# Side-chain changes in a minibinder against bacterial IF-3

The target is translation initiation factor IF-3, which helps bacterial ribosomes begin protein synthesis.

Target sequence: MAKPTVNVNQAIRAREIRVVGANSEQLGIMPLNEALALAESQQLDLVEVSPTAVPPVCRIMDYGKFKYQQSKKLQEAKKKQSHVVVKEVKLRPKTDEHDLQFKIKHVRRFIEEGNKAKVTLVFRGREITHMEFGVRALERVASEIEDIAVIEMKPKMEGRSMFMIVAPKVKK

Starting sequence of the 71-residue helical minibinder: SNEDELREFIRKLAEIPGAEDDARVSLKLLEMFGLEAGIADAIFSLERIDSEEARRLLREVKAFKRRVEAQ

This is the structural model for those sequences.
């Protein structure tokens, strides 16, 4: 998703705007030329932060510094994503309802903490001949957490285990 | 968190008839510039709405602001 373009200084087209000062003070509605002069007198920029408001809302601020700080925050967020821990929760093919709810609560907690969850179901003995129970169990878990999580990796067999990986939903 | 609490106040602002645009601006300022900017804009908006609901919410937001400043 491309970042929205922000109008700065001479790119702002509205006749009248509401101005917010550098210290968040409300400076009221004024003509664009007056707002530009005010920003210039403070050696700052006039930035159109809400073009869809009526009148549009602009803030007096150092736009270059703001862009630098936003870029730095993005870099730090990317680093934190690379340190996301994958927590494992184990199930059996025919886990009873009480134990299943307890496991789902753990998965929810891991997701709410910002981590991924690997939900692993281990087949023993003849249980492996009934893989449909494993798929159902994993699908049940996925449905119970779909409000806060997405399936990053669909159920897969690995040896005698079936697992899926779920991750927190991205905030909008 | 203080930001989450402010988001709830902004949601209540959006429920006041005619204040949806004000709430959107307050939320954008919170997200772009932080708690102080969001609080200031919410108060600005509430002070200009002539209703009992806005006045009650304004008192709550001002009390919230004082709590944040005391931290």
């Amino acid at each position: 998703m491309a970042k929205p373009t922000v109008n700065v200084n001479q790119a702002i087209r509205a006749r009248e705007i509401r101005v917010v000062g550098a210290n968040s003070e409300q400076l009221g509605i004024m003509p664009l030329n007056e707002a530009l002069a005010l920003a210039e007198s403070q050696q700052l920029d006039l930035v159109e932060v809400s073009p869809t408001a009526v009148p549009p809302v602009c803030r007096i601020m150092d736009y270059g510094k703001f862009k630098y700080q936003q870029s730095k925050k993005l870099q730090e967020a990317k680093k934190k994503q690379s340190h996301v821990v994958v927590k494992e929760v184990k199930l059996r093919p025919k886990t009873d309802e009480h134990d299943l709810q307890f496991k789902i609560k753990h998965v929810r907690r891991f997701i709410e903490e910002g981590n991924k969850a690997k939900v692993t179901l281990v087949f023993r003995g003849r249980e492996i001949t009934h893989m449909e129970f494993g798929v159902r169990a994993l699908e049940r878990v996925a449905s119970e957490i779909e409000d806060i999580a997405v399936i990053e990796m669909k159920p897969k067999m690995e040896g005698r285990s079936m697992f899926m990986i779920v991750a927190p939903k991205v905030k909008k | 968190s203080n930001e989450d609490e402010l988001r709830e106040f902004i949601r209540k602002l959006a429920e006041i008839p005619g204040a949806e645009d004000d709430a959107r601006v307050s939320l954008k300022l919170l997200e772009m510039f932080g708690l102080e900017a969001g609080i200031a804009d919410a108060i600005f908006s509430l002070e200009r709405i002539d209703s009992e609901e806005a006045r009650r919410l304004l008192r709550e937001v001002k009390a919230f602001k004082r709590r944040v400043e005391a931290q």

The site on the target centers on strands bearing Arg18, Val20, Ile29, Val49, Val57, Arg59 and Met61. It also takes in loop residues, including Asn23, Ser24 and Gln26, and Phe66 from a helix. The binder faces this surface with its second and third helices.

All structures here are computed rather than measured, as is every verdict on whether a change strengthens binding, weakens it or leaves it alone. Each step makes a change to the template, meaning the best design so far, and is compared with it.

## 1. What does M32Y do in the binder's second helix?

The variant is predicted to bind more weakly. In the template, the binder's Met32 rests against the target's Val49 and Phe66, whereas the tyrosine version cannot be placed reliably on the target. A rigid ring with a polar hydroxyl may fit this nonpolar spot less well than a flexible chain. Met32 stays.

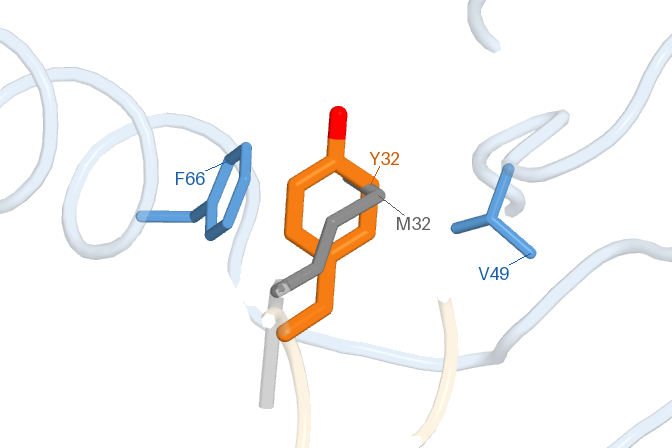
M32Y, with the old side chain in gray, the new one in orange and the target's Val49 and Phe66 in blue. Throughout, dashed lines are the polar contacts of just the one model drawn; the text counts only contacts that most of the models share.

## 2. How does the design respond to F33E, one position along?

Weaker binding is predicted. The binder's Phe33 lies against the target's Val49, Arg59, Met61 and Phe66, and with glutamate no dependable bound arrangement emerges. Although an acid could in principle pair with that arginine, the rest of the patch is hydrophobic and probably a costly place to bury a charge. The change is dropped.

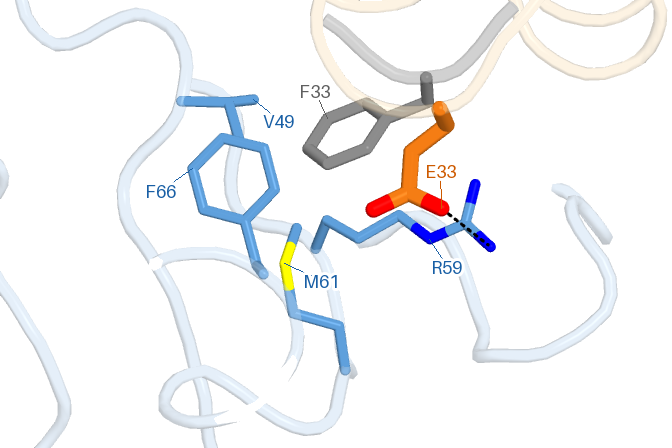
F33E beside the target's Val49, Arg59, Met61 and Phe66.

## 3. What happens when M32L swaps methionine for leucine?

Predicted binding is about the same. The binder's Leu32 only grazes the target's Val49, Phe66 and Gln70, where methionine sits snugly against the valine and phenylalanine. The binder's Leu29 also loses its packing against target Val49. These lighter contacts do not explain why the design holds level. With no gain, the template keeps methionine.

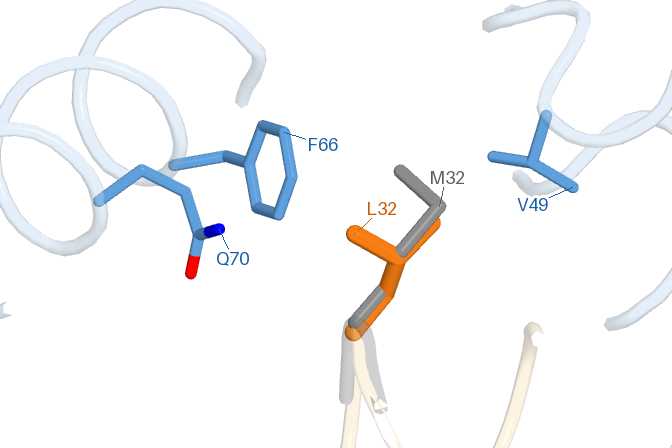
M32L with Val49, Phe66 and Gln70 of the target.

## 4. How does F33I, a nonpolar swap, compare with the template?

It is predicted to bind more weakly. The phenylalanine's contacts with target Val49, Arg59, Met61 and Phe66 give way to an uncertain placement of the binder. Isoleucine is hydrophobic, but it is smaller and branches next to the backbone, so it probably cannot cover the same surface. The binder keeps Phe33.

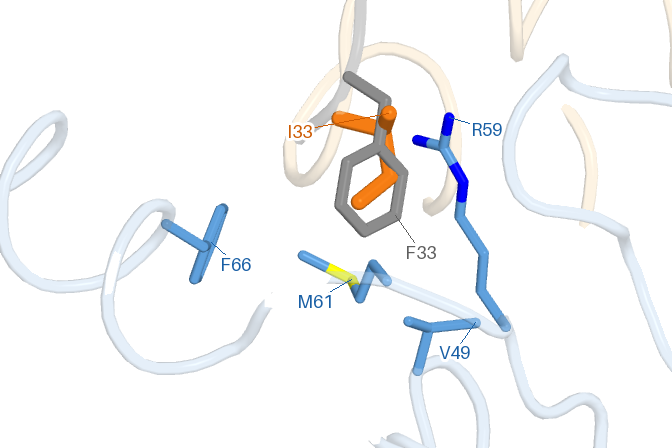
F33I near target residues Val49, Arg59, Met61 and Phe66.

## 5. What about F33L at the same position?

This variant is also expected to bind more weakly, and it is set aside. Leucine generally suits a helix better than isoleucine, yet it too yields no trustworthy model of the complex. That suggests the patch around the target's Met61 and Phe66 needs the reach or flat face of the ring, beyond simple hydrophobicity.

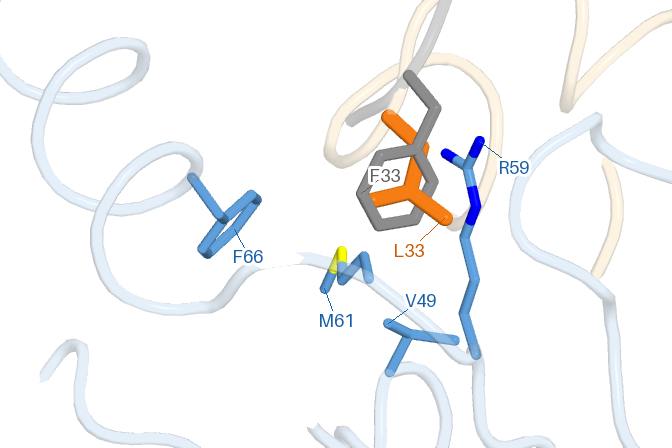
F33L and the target's Val49, Arg59, Met61 and Phe66.

## 6. What is the effect of introducing aspartate with F33D?

The prediction is for weaker binding, so Phe33 remains in the template. Aspartate replaces the ring lying on the target's hydrophobic patch with a short, charged group, and the binder's position becomes unclear. Since acidic and aliphatic replacements all fall short, loss of the aromatic ring is the likeliest shared cause.

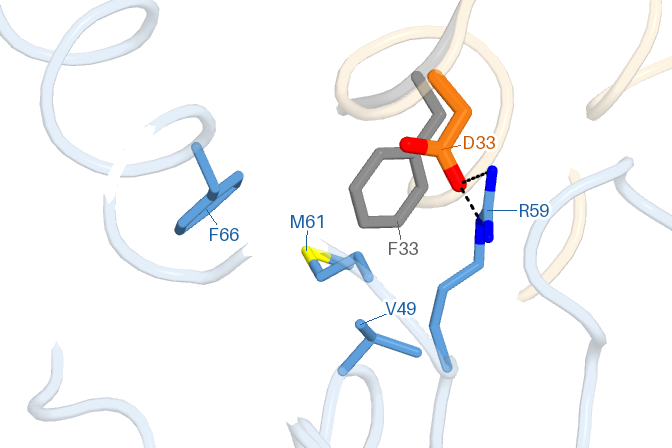
F33D shown with target Val49, Arg59, Met61 and Phe66.

## 7. What does A37G do in the third helix?

With glycine, the design is predicted to bind more weakly. The binder's Ala37 makes only glancing contact with the target's Ser24 and Arg59, and the variant has no well-defined place on the target. So little contact hardly accounts for the result; glycine's tendency to destabilize helices may matter more. The template is unchanged.

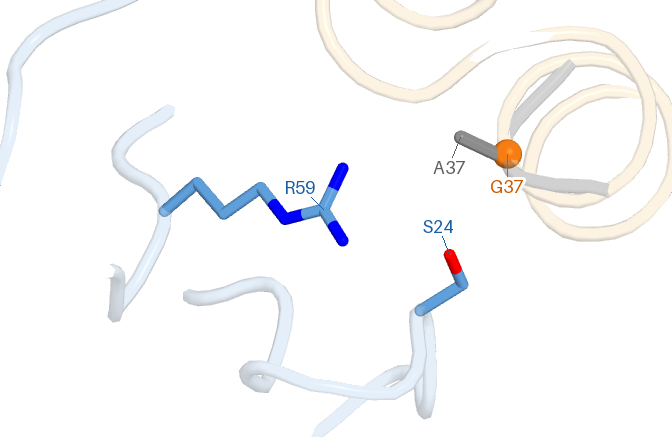
A37G laid onto the template's pose, with the target's Ser24 and Arg59.

## 8. Does E36N, which removes a negative charge, make a difference?

Computed binding is essentially unchanged. Glu36, in the binder's third helix, brushes the target's loop residues Asn23 and Ser24, while asparagine brushes only Ser24. Packing between binder Leu29 and target Val49 is lost as well. The charge at this marginal contact seems to contribute little, and the change is not carried forward.

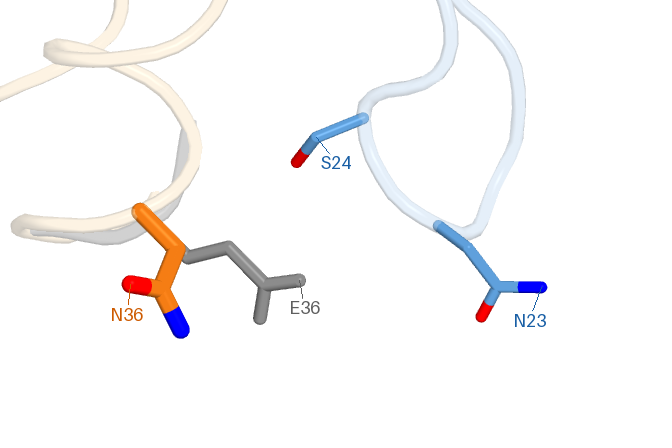
E36N next to Asn23 and Ser24 of the target.

## 9. How does F44W, with its larger ring system, fare?

The variant is predicted to bind more tightly and becomes the template. Like the phenylalanine before it, Trp44 in the binder's third helix lies against the target's Arg18 and Gln26. Its broader, electron-rich ring plausibly offers a better surface to the flat ends of arginine and glutamine. The gain comes even though binder Leu29 no longer packs against target Val49.

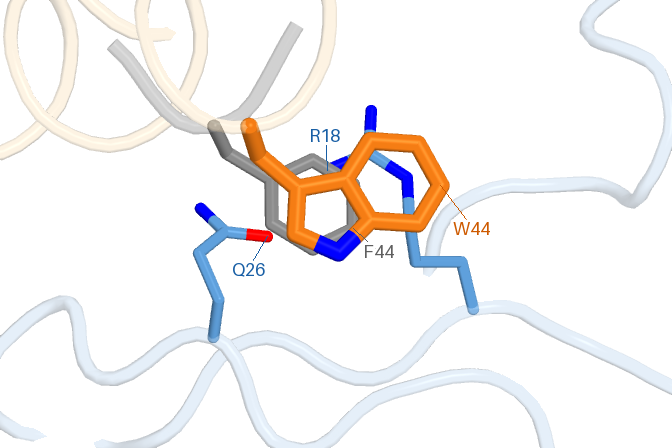
F44W alongside the target's Arg18 and Gln26.

## 10. What follows when W44Q puts glutamine there?

Much weaker binding is predicted. Tryptophan's packing against target Arg18 and Gln26 is removed, and no convincing complex takes shape. Glutamine can form hydrogen bonds, but the ranking of tryptophan, phenylalanine and glutamine suggests that these polar target residues are better served here by a wide aromatic face. The binder retains Trp44.

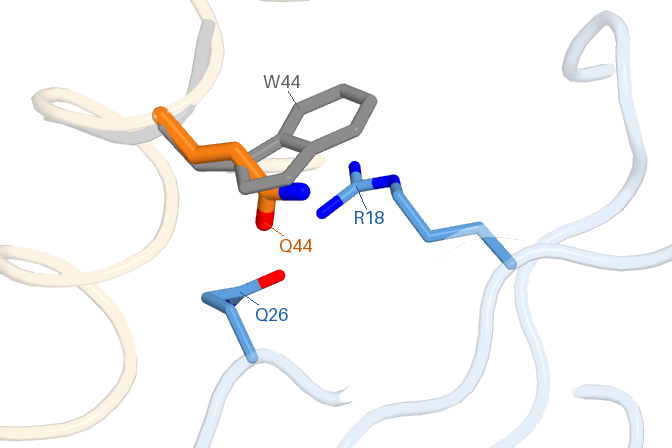
W44Q superimposed on the template's pose, with target Arg18 and Gln26.

## 11. What comes of A37D, which adds an acid to the third helix?

This design is predicted to bind far more tightly. Where alanine scarcely reaches the target's Ser24 and Arg59, the binder's Asp37 nestles against the serine, hydrogen bonds to it and forms a salt bridge with the arginine. Giving both polar groups a matching partner probably explains the large gain. A37D joins F44W in the template.

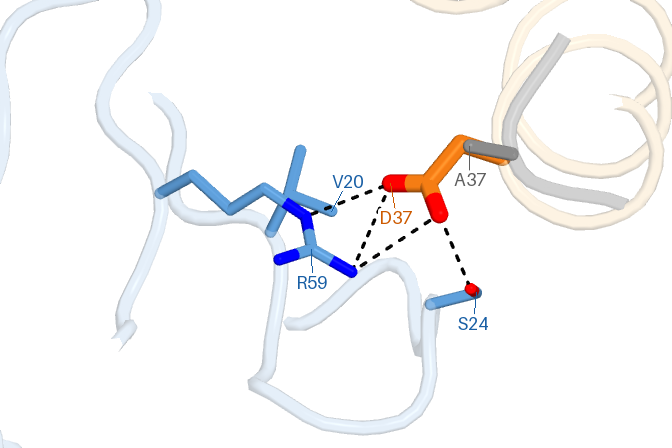
A37D with the target's Val20, Ser24 and Arg59.

## 12. How does D37L, similar in shape but nonpolar, affect the design?

It is expected to bind far more weakly. The binder's Leu37 presses against target Val20, Ser24 and Arg59, and binder Leu29 regains its packing with target Val49, but the hydrogen bond and salt bridge are gone. Added nonpolar contact apparently cannot make up for those polar interactions. Asp37 stays in the template.

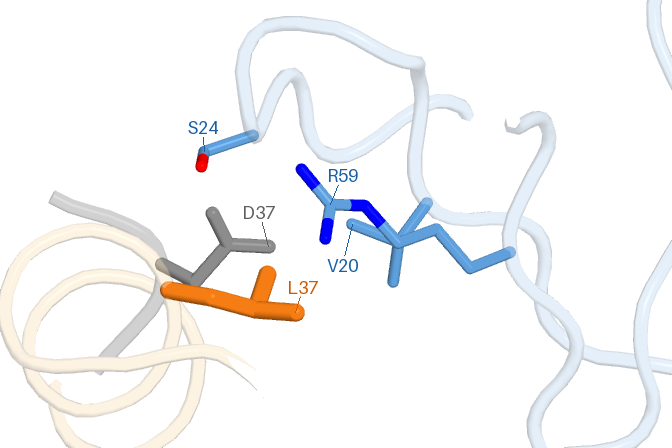
D37L among target residues Val20, Ser24 and Arg59.

## 13. What does L29R do back in the second helix?

Predicted binding becomes much weaker, and leucine is kept. The binder's Leu29 only skims the target's Val20 and Val49 in the template, yet with arginine the bound position is unresolved. A long, positive side chain may be hard to accommodate beside those valines, on a face that already carries arginines. Light contact need not mean that a position accepts anything.

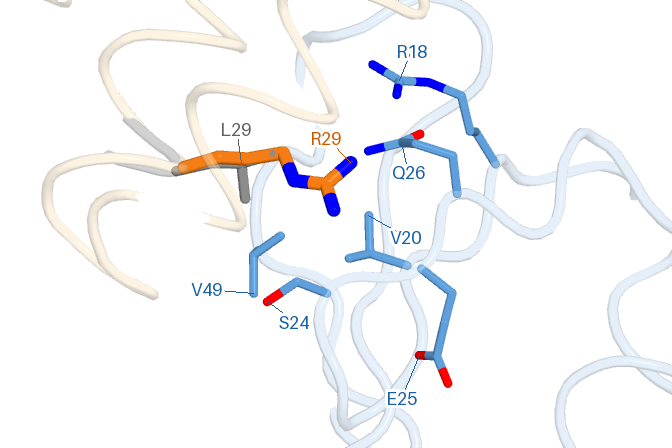
L29R laid onto the template's pose, with target Arg18, Val20, Ser24, Glu25, Gln26 and Val49.

## 14. Where does S45H leave the design?

Tighter binding is predicted. Ser45, in the binder's third helix, has no consistent contact with the target, while histidine forms a hydrogen bond to the target's Arg18. Histidine reaches farther than serine and, when neutral, has a ring nitrogen that can accept such a bond, which likely accounts for the gain. The template now carries A37D/F44W/S45H.

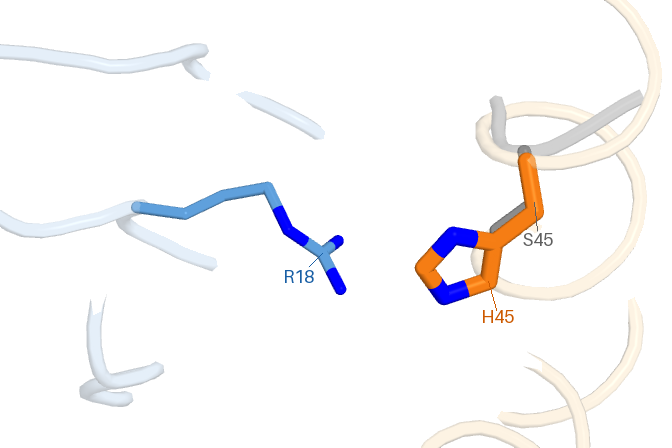
S45H beside the target's Arg18.

## 15. What happens when D37E lengthens the acidic side chain?

The variant is predicted to bind more weakly. The binder's Glu37 keeps the hydrogen bond to target Ser24 and the salt bridge with target Arg59, and it packs against both, as well as target Val20. The contacts alone do not explain the decline. Perhaps the longer chain pays more in strain or lost flexibility to reach the same partners. Aspartate is retained.

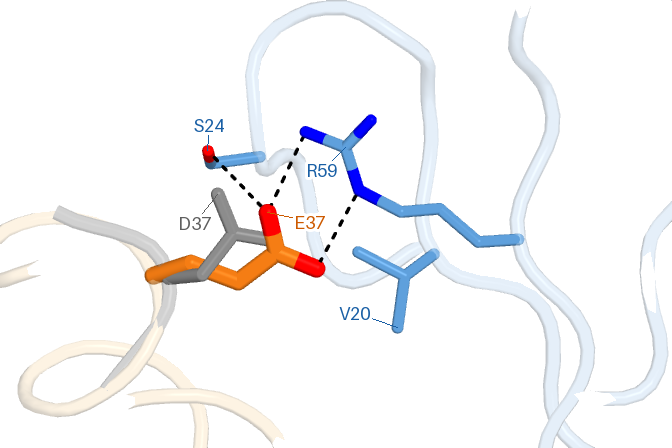
D37E near Val20, Ser24 and Arg59 of the target.

## 16. How does D41H, in the middle of the third helix, turn out?

Far weaker binding is expected. The binder's Asp41 forms a salt bridge with the target's Arg18, and the histidine version cannot be positioned with any certainty. Histidine lacks the negative charge, so losing that pairing is the probable cause. The template holds on to Asp41.

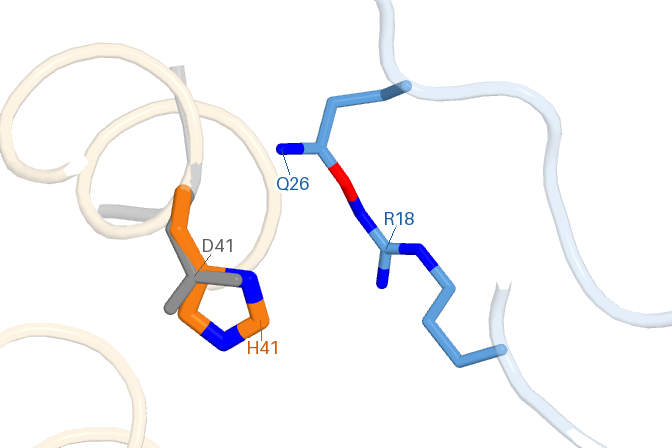
D41H with target residues Arg18 and Gln26.

## 17. What is the result of M32F in the second helix?

The design is predicted to bind more weakly, so methionine stays. The binder's Phe32 still lies against target Phe66 but loses methionine's packing with target Val49. With tyrosine also unfavorable and leucine roughly neutral, the position appears to prefer an aliphatic chain to a bulky ring.

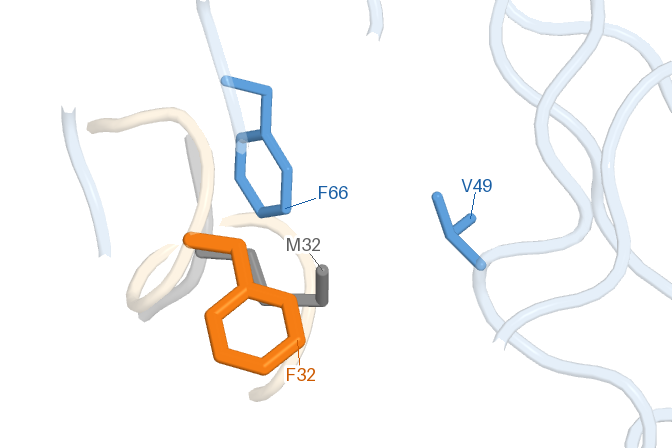
M32F alongside the target's Val49 and Phe66.

## Which design ranks highest overall?

The best design carries A37D/F44W/S45H and is predicted to bind far more tightly than the start. Its interface is modelled with confidence. In that model, binder Lys28 also hydrogen bonds to the backbone of target Val49, binder Glu36 rests on target Ser24, and binder Trp44 extends its packing to target Ile29.

Final sequence: SNEDELREFIRKLAEIPGAEDDARVSLKLLEMFGLEDGIADAIWHLERIDSEEARRLLREVKAFKRRVEAQ

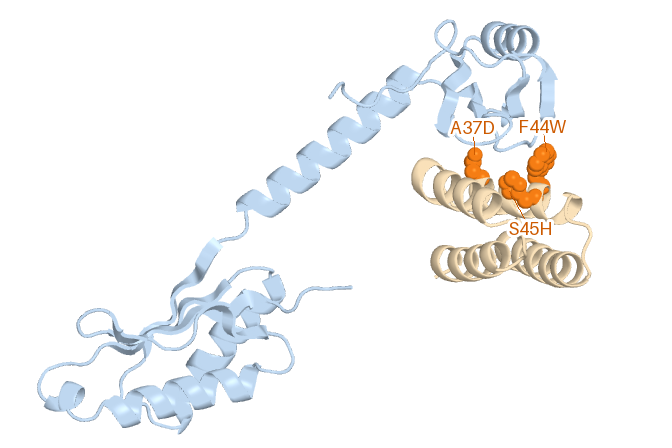
The whole final complex, with the target in pale blue, the binder in pale orange and the side chains changed by A37D/F44W/S45H as orange spheres.

## What does this target want from a binder?

On the binder's second helix, the predictions favor nonpolar side chains over the target patch around Val49 and Phe66. Position 33 does best with phenylalanine, ahead of both aliphatic and acidic replacements. Its neighbor at 32 suits methionine or leucine better than an aromatic ring.

On the third helix, they favor partners for the target's arginines. A short acid, aspartate, at binder position 37 serves target Arg59 and Ser24 together. Target Arg18 is best met by an acid at binder position 41, a broad tryptophan ring at 44 and a hydrogen-bonding histidine at 45. Position 36 tolerates either glutamate or asparagine.

The predictions argue against arginine at binder position 29, against glycine, leucine or even glutamate at 37, and against giving up the charge at 41 or the rings at 33 and 44. As the variants at 37 suggest, matching a side chain's chemistry and length to its partners matters more than touching additional target residues.